Engineer: A phenylalanine on one of the target's helices sits against a leucine and a tyrosine of our antibody Fv, with aspartates close by. The target is a colicin immunity domain-containing protein from Actinomycetes, possibly just one domain of it.

Target: MAGQLDSYVIVARALVESRMSAQEFETVFLSIFRGEGDMFSDAETRALHSLFLDVDSYCSNPDLRDTGDLDDDGLIESARKFLDAVHS

Starting design: VH: QVQLVQSGAEVKKPGSSVKVSCKASGYTRRRYSVNWVRQAPGQGLEWMGWITFKLGYTYYNPKFKGRVTITADKSTSTAYMELSSLRSEDTAVYYCARGEGGYYLDYWGQGTTVTVSS VL: DIVMTQSPDSLAVSLGERATINCRSSQSLVDDDGENKLEWYQQKPGQPPKLLIYKASNRYSGVPDRFSGSGSGTDFTLTISSLQAEDVAVYYCFHPYDFQKTFGGGTKVEIK

Here is the predicted structure of the unmutated complex.
Amino acid sequence: MAGQLDSYVIVARALVESRMSAQEFETVFLSIFRGEGDMFSDAETRALHSLFLDVDSYCSNPDLRDTGDLDDDGLIESARKFLDAVHS
Amino acid sequence: QVQLVQSGAEVKKPGSSVKVSCKASGYTRRRYSVNWVRQAPGQGLEWMGWITFKLGYTYYNPKFKGRVTITADKSTSTAYMELSSLRSEDTAVYYCARGEGGYYLDYWGQGTTVTVSS
Amino acid sequence: DIVMTQSPDSLAVSLGERATINCRSSQSLVDDDGENKLEWYQQKPGQPPKLLIYKASNRYSGVPDRFSGSGSGTDFTLTISSLQAEDVAVYYCFHPYDFQKTFGGGTKVEIK
Repeated sequence: MAGQLDSYVIVARALVESRMSAQEFETVFLSIFRGEGDMFSDAETRALHSLFLDVDSYCSNPDLRDTGDLDDDGLIESARKFLDAVHS
Repeated sequence: QVQLVQSGAEVKKPGSSVKVSCKASGYTRRRYSVNWVRQAPGQGLEWMGWITFKLGYTYYNPKFKGRVTITADKSTSTAYMELSSLRSEDTAVYYCARGEGGYYLDYWGQGTTVTVSS
Repeated sequence: DIVMTQSPDSLAVSLGERATINCRSSQSLVDDDGENKLEWYQQKPGQPPKLLIYKASNRYSGVPDRFSGSGSGTDFTLTISSLQAEDVAVYYCFHPYDFQKTFGGGTKVEIK
């Protein structure tokens, strides 16, 4: 398992497996996100930044959500795509 | 309906810095980014970097690493690009452009001419 | 780093005739969803660029039907089916992915 990437995989897996809410995932992900990809492959770096952009688009409050913002299900699907992209 | 208005033209000496502003009017409050693109006289377009407006996270073209800083002020819907250690080859028109998450750029500012000469 | 190469550098076409602009990327621009992340922009003299095509083939709102985009992977084409006087411009392909956002070198289109 890759070192720094493992933290993101653990948190994403917790969300997908319903051990963490989408709102909790947003908080935890942003607390560990550094935007650095120097220790990752280009594919892993692209996957991580794609997940970040989806977190940036996530809005937990439906009253504040714009058209195109992600809801909980959208963020869960994004995390699943991230896990698929960084498998091996 | 969305309009991006940039600050006025600048004339600078080599080694100095320039800070260009880009103010959005209309509805801009949600999921979008501001990109900075420059164009030297007679040359093509060159992407410099962007900022996500919701979270304020920045990405830069490695060519400019260490010289470009992009910031945003949500309260005024204004983004800024600062380029330091100016050289004559930094003479260009600088554009801001809006994109949803850094995707397609459907709104552009009018451009800001920066001239670097001794 | 993705390199975007446009051809030709300039193109002269008679009014009403077809103009074809090519863009080649050094790497595939197909994402995990099968979408080609390639855009085309038009820039007239003294104006900022204007979006024409996104996702390789989708025409942006208000863009005339004579503009169309095609291609996939590494080879892309912008076609103007019947060139009009107002189409005199420089055209750029653009790859807007998260890290390696890159413009092509541009293709100048003129009336023959």

Analyst: That is target F52, with numbering sequential along each chain rather than by an antibody scheme. All structures and binding effects here are model predictions, and experiments might disagree.

Engineer: We begin with heavy-chain Y57F in CDR-H2. The tyrosine rests against target F33, G35 and F52.

Analyst: Predicted affinity is about the same, so the starting design stays. The phenylalanine touches target L30, F33 and F52, suggesting that the hydroxyl is dispensable on this hydrophobic patch.

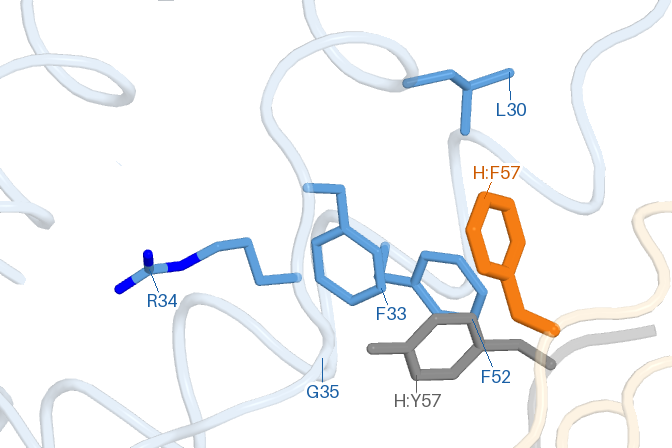
Heavy-chain Y57F near target L30, F33 and F52, with the old side chain gray, the new one orange and target residues blue. Here and below, any dashes link polar atoms that lie close in one sampled model; the text goes by what most predictions agree on, which may be fewer bonds.

Engineer: What about heavy-chain K54R/L55R? The lysine hydrogen-bonds to the backbone of target D56 and Y58, and the leucine lies against target L30, F52 and D56.

Analyst: The predicted effect is neutral, and neither is kept. The pose shifts, with heavy-chain R54 forming a salt bridge to target D69, and R55 to target E26 and D56. Losing the contact between position 55 and target F52 may offset those gains.

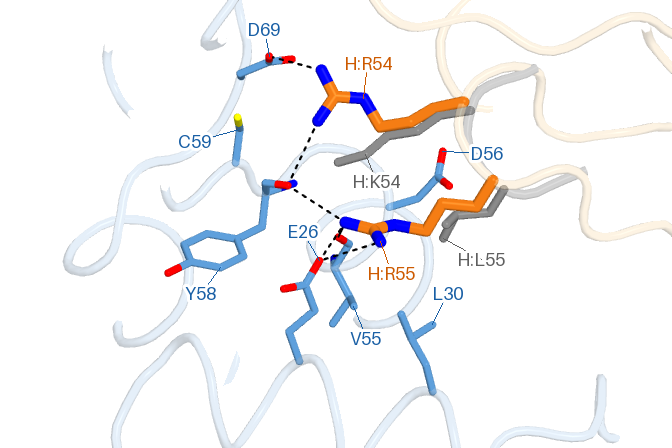
Heavy-chain K54R/L55R near target E26, D56, Y58 and D69.

Engineer: Next is heavy-chain R31Y with light-chain D98W. The arginine touches target S57 and pairs with D69, while the aspartate only grazes target R46.

Analyst: The pair is disfavored by the calculation and dropped. No reliable pose emerges, so the cause is uncertain, though removing a positive charge beside an acidic loop could contribute.

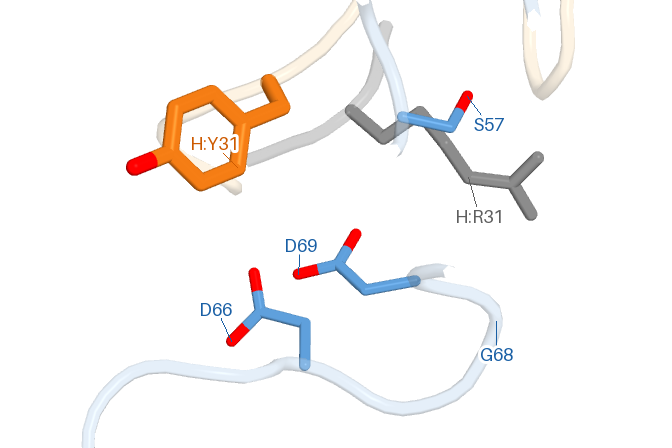
Heavy-chain R31Y, laid onto the earlier pose, near target S57, D66 and D69.

Engineer: And heavy-chain G101R with light-chain D32I? They just brush target L53 and A85, respectively.

Analyst: The modelled interface improves, making this the best design so far. The arginine in CDR-H3 forms a salt bridge with target D54, and the isoleucine settles against target K81 and A85. Either could be responsible, and together they apparently outweigh a lost bridge between light-chain D33 and target K81.

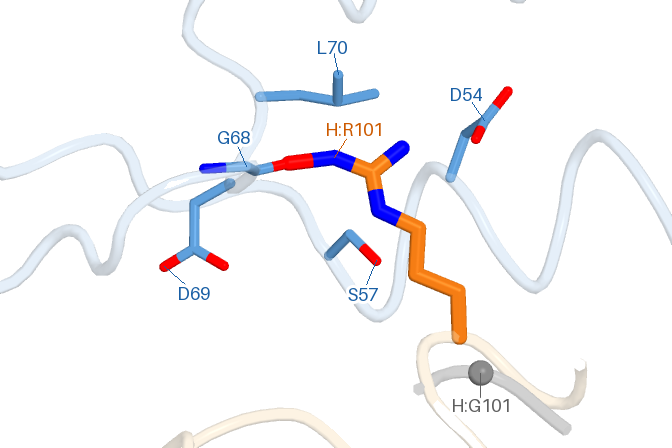
Heavy-chain G101R near target D54, S57 and G68.

Engineer: On that background, take heavy-chain T52S/Y103R. The threonine contacts target F52 and D56, and the tyrosine target L53.

Analyst: Predicted affinity is higher, and both carry forward. The serine hydrogen-bonds to target D56, while the arginine finds no stable partner. Heavy-chain R31 also gains a salt bridge to target D66, so the benefit may be partly indirect.

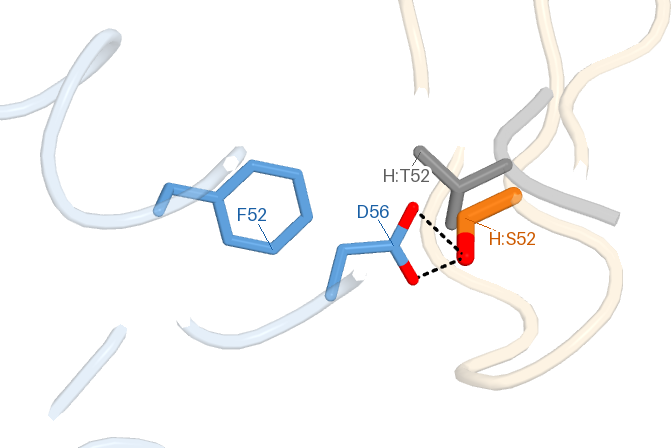
Heavy-chain T52S beside target F52 and D56.

Engineer: The next step combines heavy-chain L55W with light-chain D31Q. The leucine covers target L30, F52 and D56, and the aspartate skims target R46 and S50.

Analyst: The predicted effect is negative, so both are left behind. Tryptophan keeps the leucine's partners and adds target E26, but heavy-chain R31 loses its bridge to target D66. The larger ring may disturb its neighbors, although the glutamine, still marginal at target R46, could share the blame.

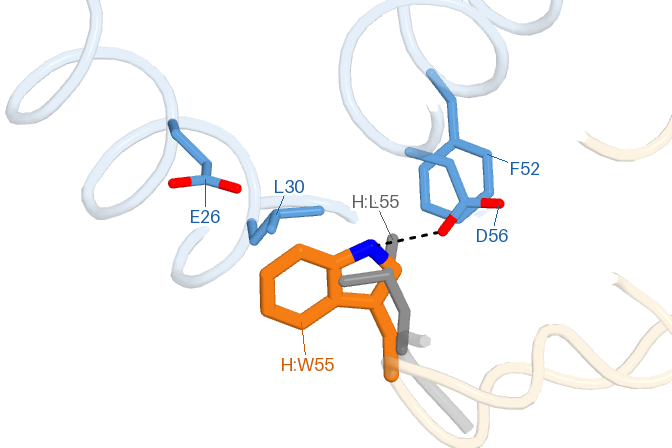
Heavy-chain L55W among target E26, L30, F52 and D56.

Engineer: How does heavy-chain R29M fare? That CDR-H1 arginine leans on target D66.

Analyst: Predicted affinity is lower, and the arginine stays. Methionine makes no lasting contact, and heavy-chain R30 loses a backbone hydrogen bond to target D66. Positive charge probably helps hold CDR-H1 against this acidic loop.

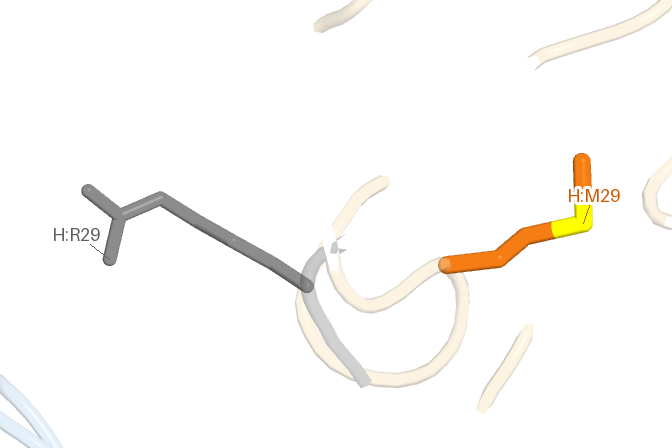
Heavy-chain R29M, with the old binder laid onto the new pose and no target residue close enough to draw.

Engineer: Now light-chain F99N in CDR-L3, where the ring sits against target F33, T45 and H49.

Analyst: The modelled interface deteriorates sharply, so we keep phenylalanine. Asparagine touches target M39 and hydrogen-bonds to H49, but loses F33 and T45. A small polar group seems a poor substitute for that broad nonpolar surface.

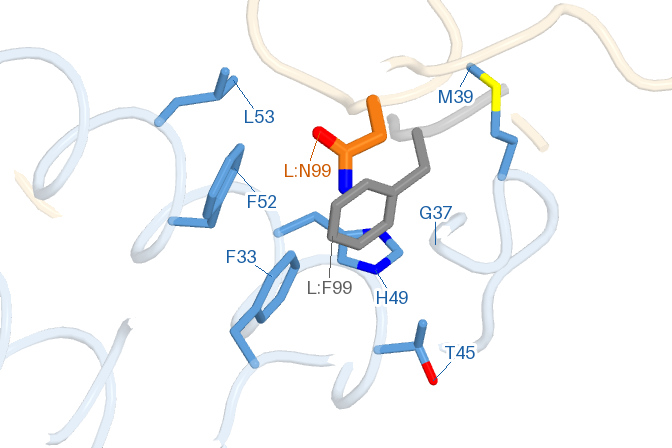
Light-chain F99N near target F33, M39, T45 and H49.

Engineer: What of heavy-chain Y57R with light-chain K101R? The tyrosine now bonds to the backbone of target L30 and touches F33 and F52. The lysine hardly reaches target H49.

Analyst: The calculation shows no real preference, and the best design so far stands. Heavy-chain R57 retains target F52 and hydrogen-bonds to the L30 and F33 backbone, perhaps balancing repulsion from nearby target R34. The light-chain arginine remains peripheral.

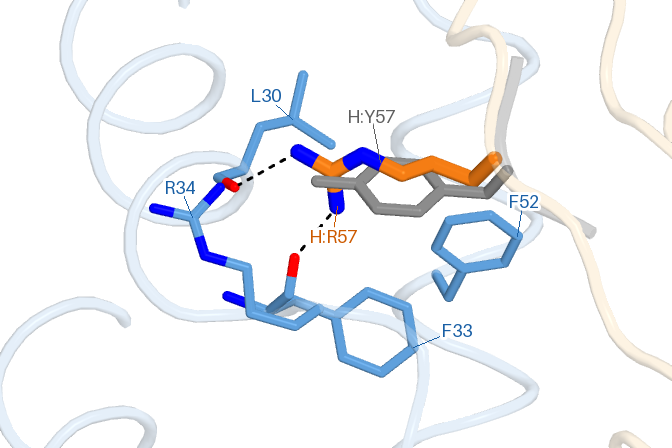
Heavy-chain Y57R near target L30, F33, R34 and F52.

Engineer: Then heavy-chain Y57G removes that same tyrosine side chain, alongside light-chain P96H, where proline has no steady partner.

Analyst: This step is strongly disfavored by the calculation and discarded. Glycine holds on to nothing, and histidine merely grazes target H49. Position 57 plausibly needs a large side chain, but replacing the proline could also upset CDR-L3.

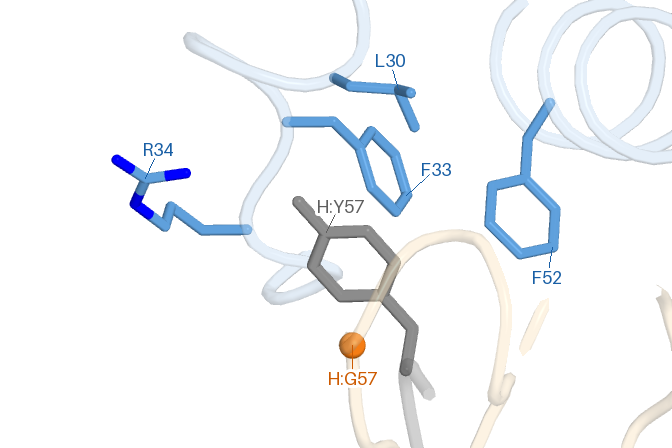
Heavy-chain Y57G near target L30, F33 and F52.

Engineer: Next comes heavy-chain L55I, again at the leucine against target L30, F52 and D56.

Analyst: The predicted effect is positive, giving a new best design so far. Isoleucine has the same partners, so its own contacts don't explain the gain. Its branching may subtly reseat the antibody, since heavy-chain R29 now pairs with target D69 and light-chain F99 reaches target F52.

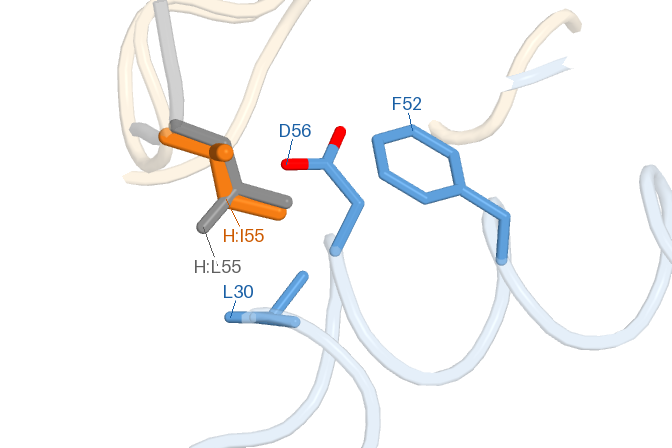
Heavy-chain L55I against target L30, F52 and D56.

Engineer: Consider heavy-chain K54L with light-chain Y97P. The lysine now bridges to target E26, touches D56 and bonds to the V55 and Y58 backbone. The tyrosine only brushes target L53.

Analyst: Predicted affinity is much lower, and neither is adopted. Leucine has no stable contact, and proline stays marginal. Losing the lysine's polar network is a likely cost, though proline might also distort its loop.

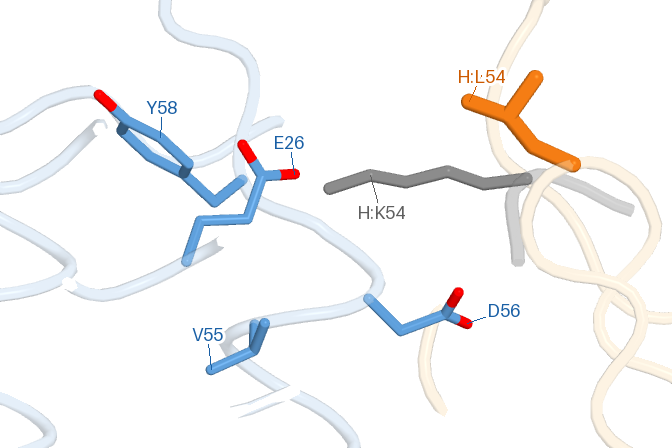
Heavy-chain K54L near target E26, V55, D56 and Y58.

Engineer: And heavy-chain R29F/R30T? These arginines form salt bridges with target D69 and D66, and hydrogen bonds with the backbone of target T67 and L64, respectively.

Analyst: The predicted effect is strongly negative, so both arginines remain. The variant has no trustworthy pose to inspect, but the result fits the idea that the acidic loop needs positive partners.

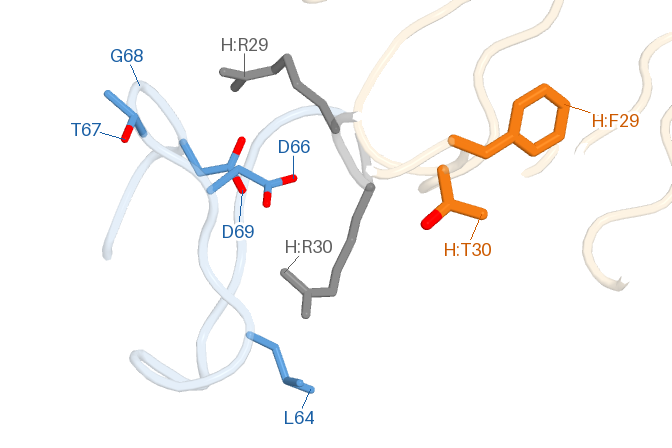
Heavy-chain R29F/R30T, laid onto the earlier pose, near target L64, D66, T67 and D69.

Engineer: What happens with heavy-chain W50Y and light-chain F99V? The tryptophan skims target F52 and L53, while the phenylalanine contacts target F33, H49, F52 and L53.

Analyst: The modelled interface deteriorates greatly, and we pass over both. Tyrosine scarcely meets target F52, and valine touches only target F40 and H49. As with asparagine, a smaller residue at light-chain 99 loses target F33, which suggests the ring matters, though W50Y may contribute.

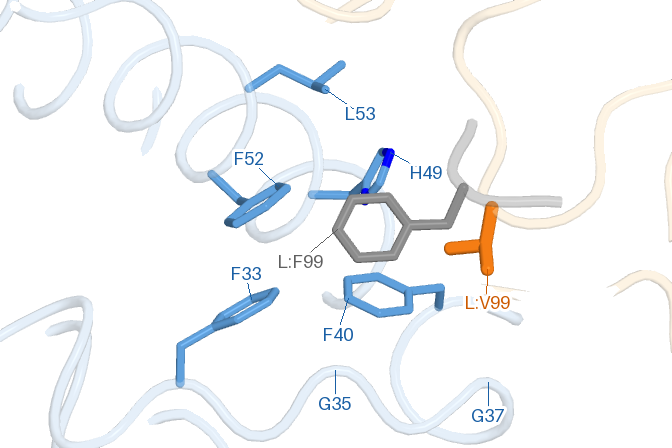
Light-chain F99V near target F33, F40, H49 and F52.

Engineer: Now heavy-chain Y59H with light-chain Y97V. The first tyrosine lacks a steady contact, and the second grazes target L53.

Analyst: This pair is favored by the calculation and becomes the best design so far. Histidine meets target E36, while valine lies against target R46 and hydrogen-bonds to H49 through its backbone. Light-chain V30 also gains a backbone bond to target R46. The smaller residues may allow a closer fit, but their shares can't be separated.

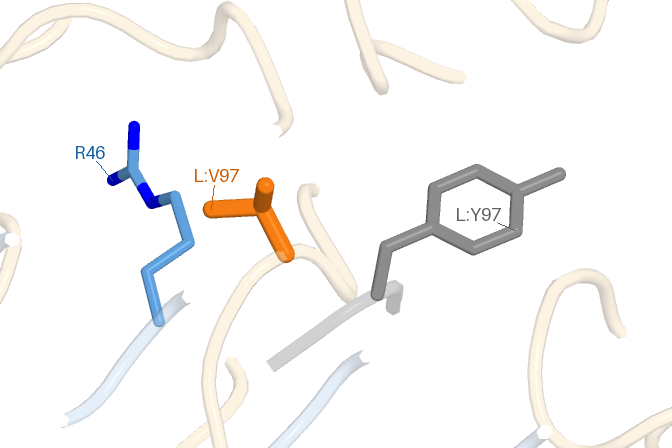
Light-chain Y97V beside target R46.

Engineer: How about heavy-chain S52N with light-chain D31N? The serine hydrogen-bonds to target D56, and the aspartate lightly touches target R46 and S50.

Analyst: Predicted affinity is far lower, so both are rejected. Heavy-chain N52 still bonds to target D56, and light-chain N31 just brushes target S50. However, heavy-chain R29 and R30 lose hydrogen bonds to the acidic loop, perhaps because extra bulk at 52 shifts the fit. The lost light-chain charge may matter too.

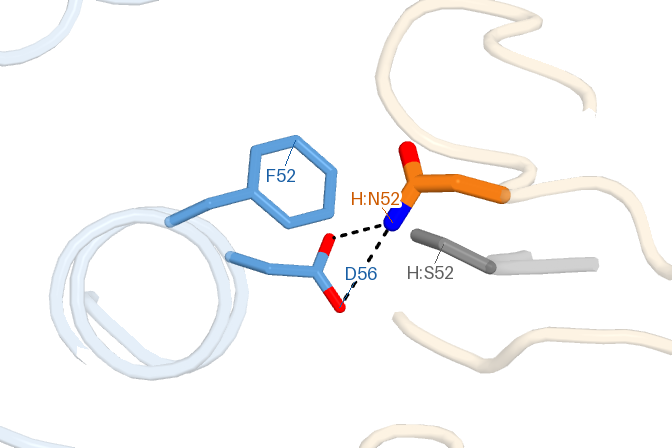
Heavy-chain S52N beside target F52 and D56.

Engineer: Which design comes out best overall?

Analyst: The one carrying heavy-chain T52S/L55I/Y59H/G101R/Y103R and light-chain D32I/Y97V. Its predicted affinity is far higher than at the start, and its interface is modelled with confidence.

Final design: VH: QVQLVQSGAEVKKPGSSVKVSCKASGYTRRRYSVNWVRQAPGQGLEWMGWISFKIGYTHYNPKFKGRVTITADKSTSTAYMELSSLRSEDTAVYYCARGERGRYLDYWGQGTTVTVSS VL: DIVMTQSPDSLAVSLGERATINCRSSQSLVDIDGENKLEWYQQKPGQPPKLLIYKASNRYSGVPDRFSGSGSGTDFTLTISSLQAEDVAVYYCFHPVDFQKTFGGGTKVEIK

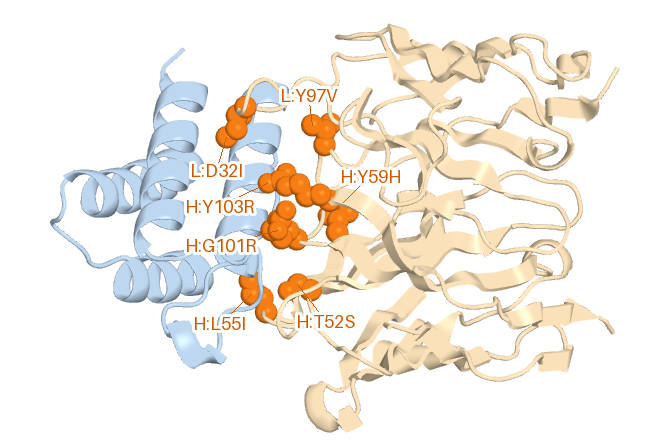
The final complex, with the target pale blue, the binder pale orange and side chains that differ from the start as orange spheres.

Engineer: So what does this target want from a binder?

Analyst: The predictions favor positive charge around its acidic residues: heavy-chain R29, R30 and R31 at target D66 and D69, and heavy-chain K54 at target E26. Target D56 suits a small hydrogen-bond donor such as heavy-chain S52. The hydrophobic patch of target L30, F33 and F52 favors isoleucine at heavy-chain 55 and a large side chain at 57, while light-chain F99 spans target F33 and H49.

Heavy-chain R101, R103 and H59 and light-chain I32 and V97 extend the modelled interface, though each is favored only as part of a pair. The predictions argue against stripping those positive charges, shrinking light-chain F99 and, less certainly, emptying heavy-chain 57 or enlarging heavy-chain 52 or 55.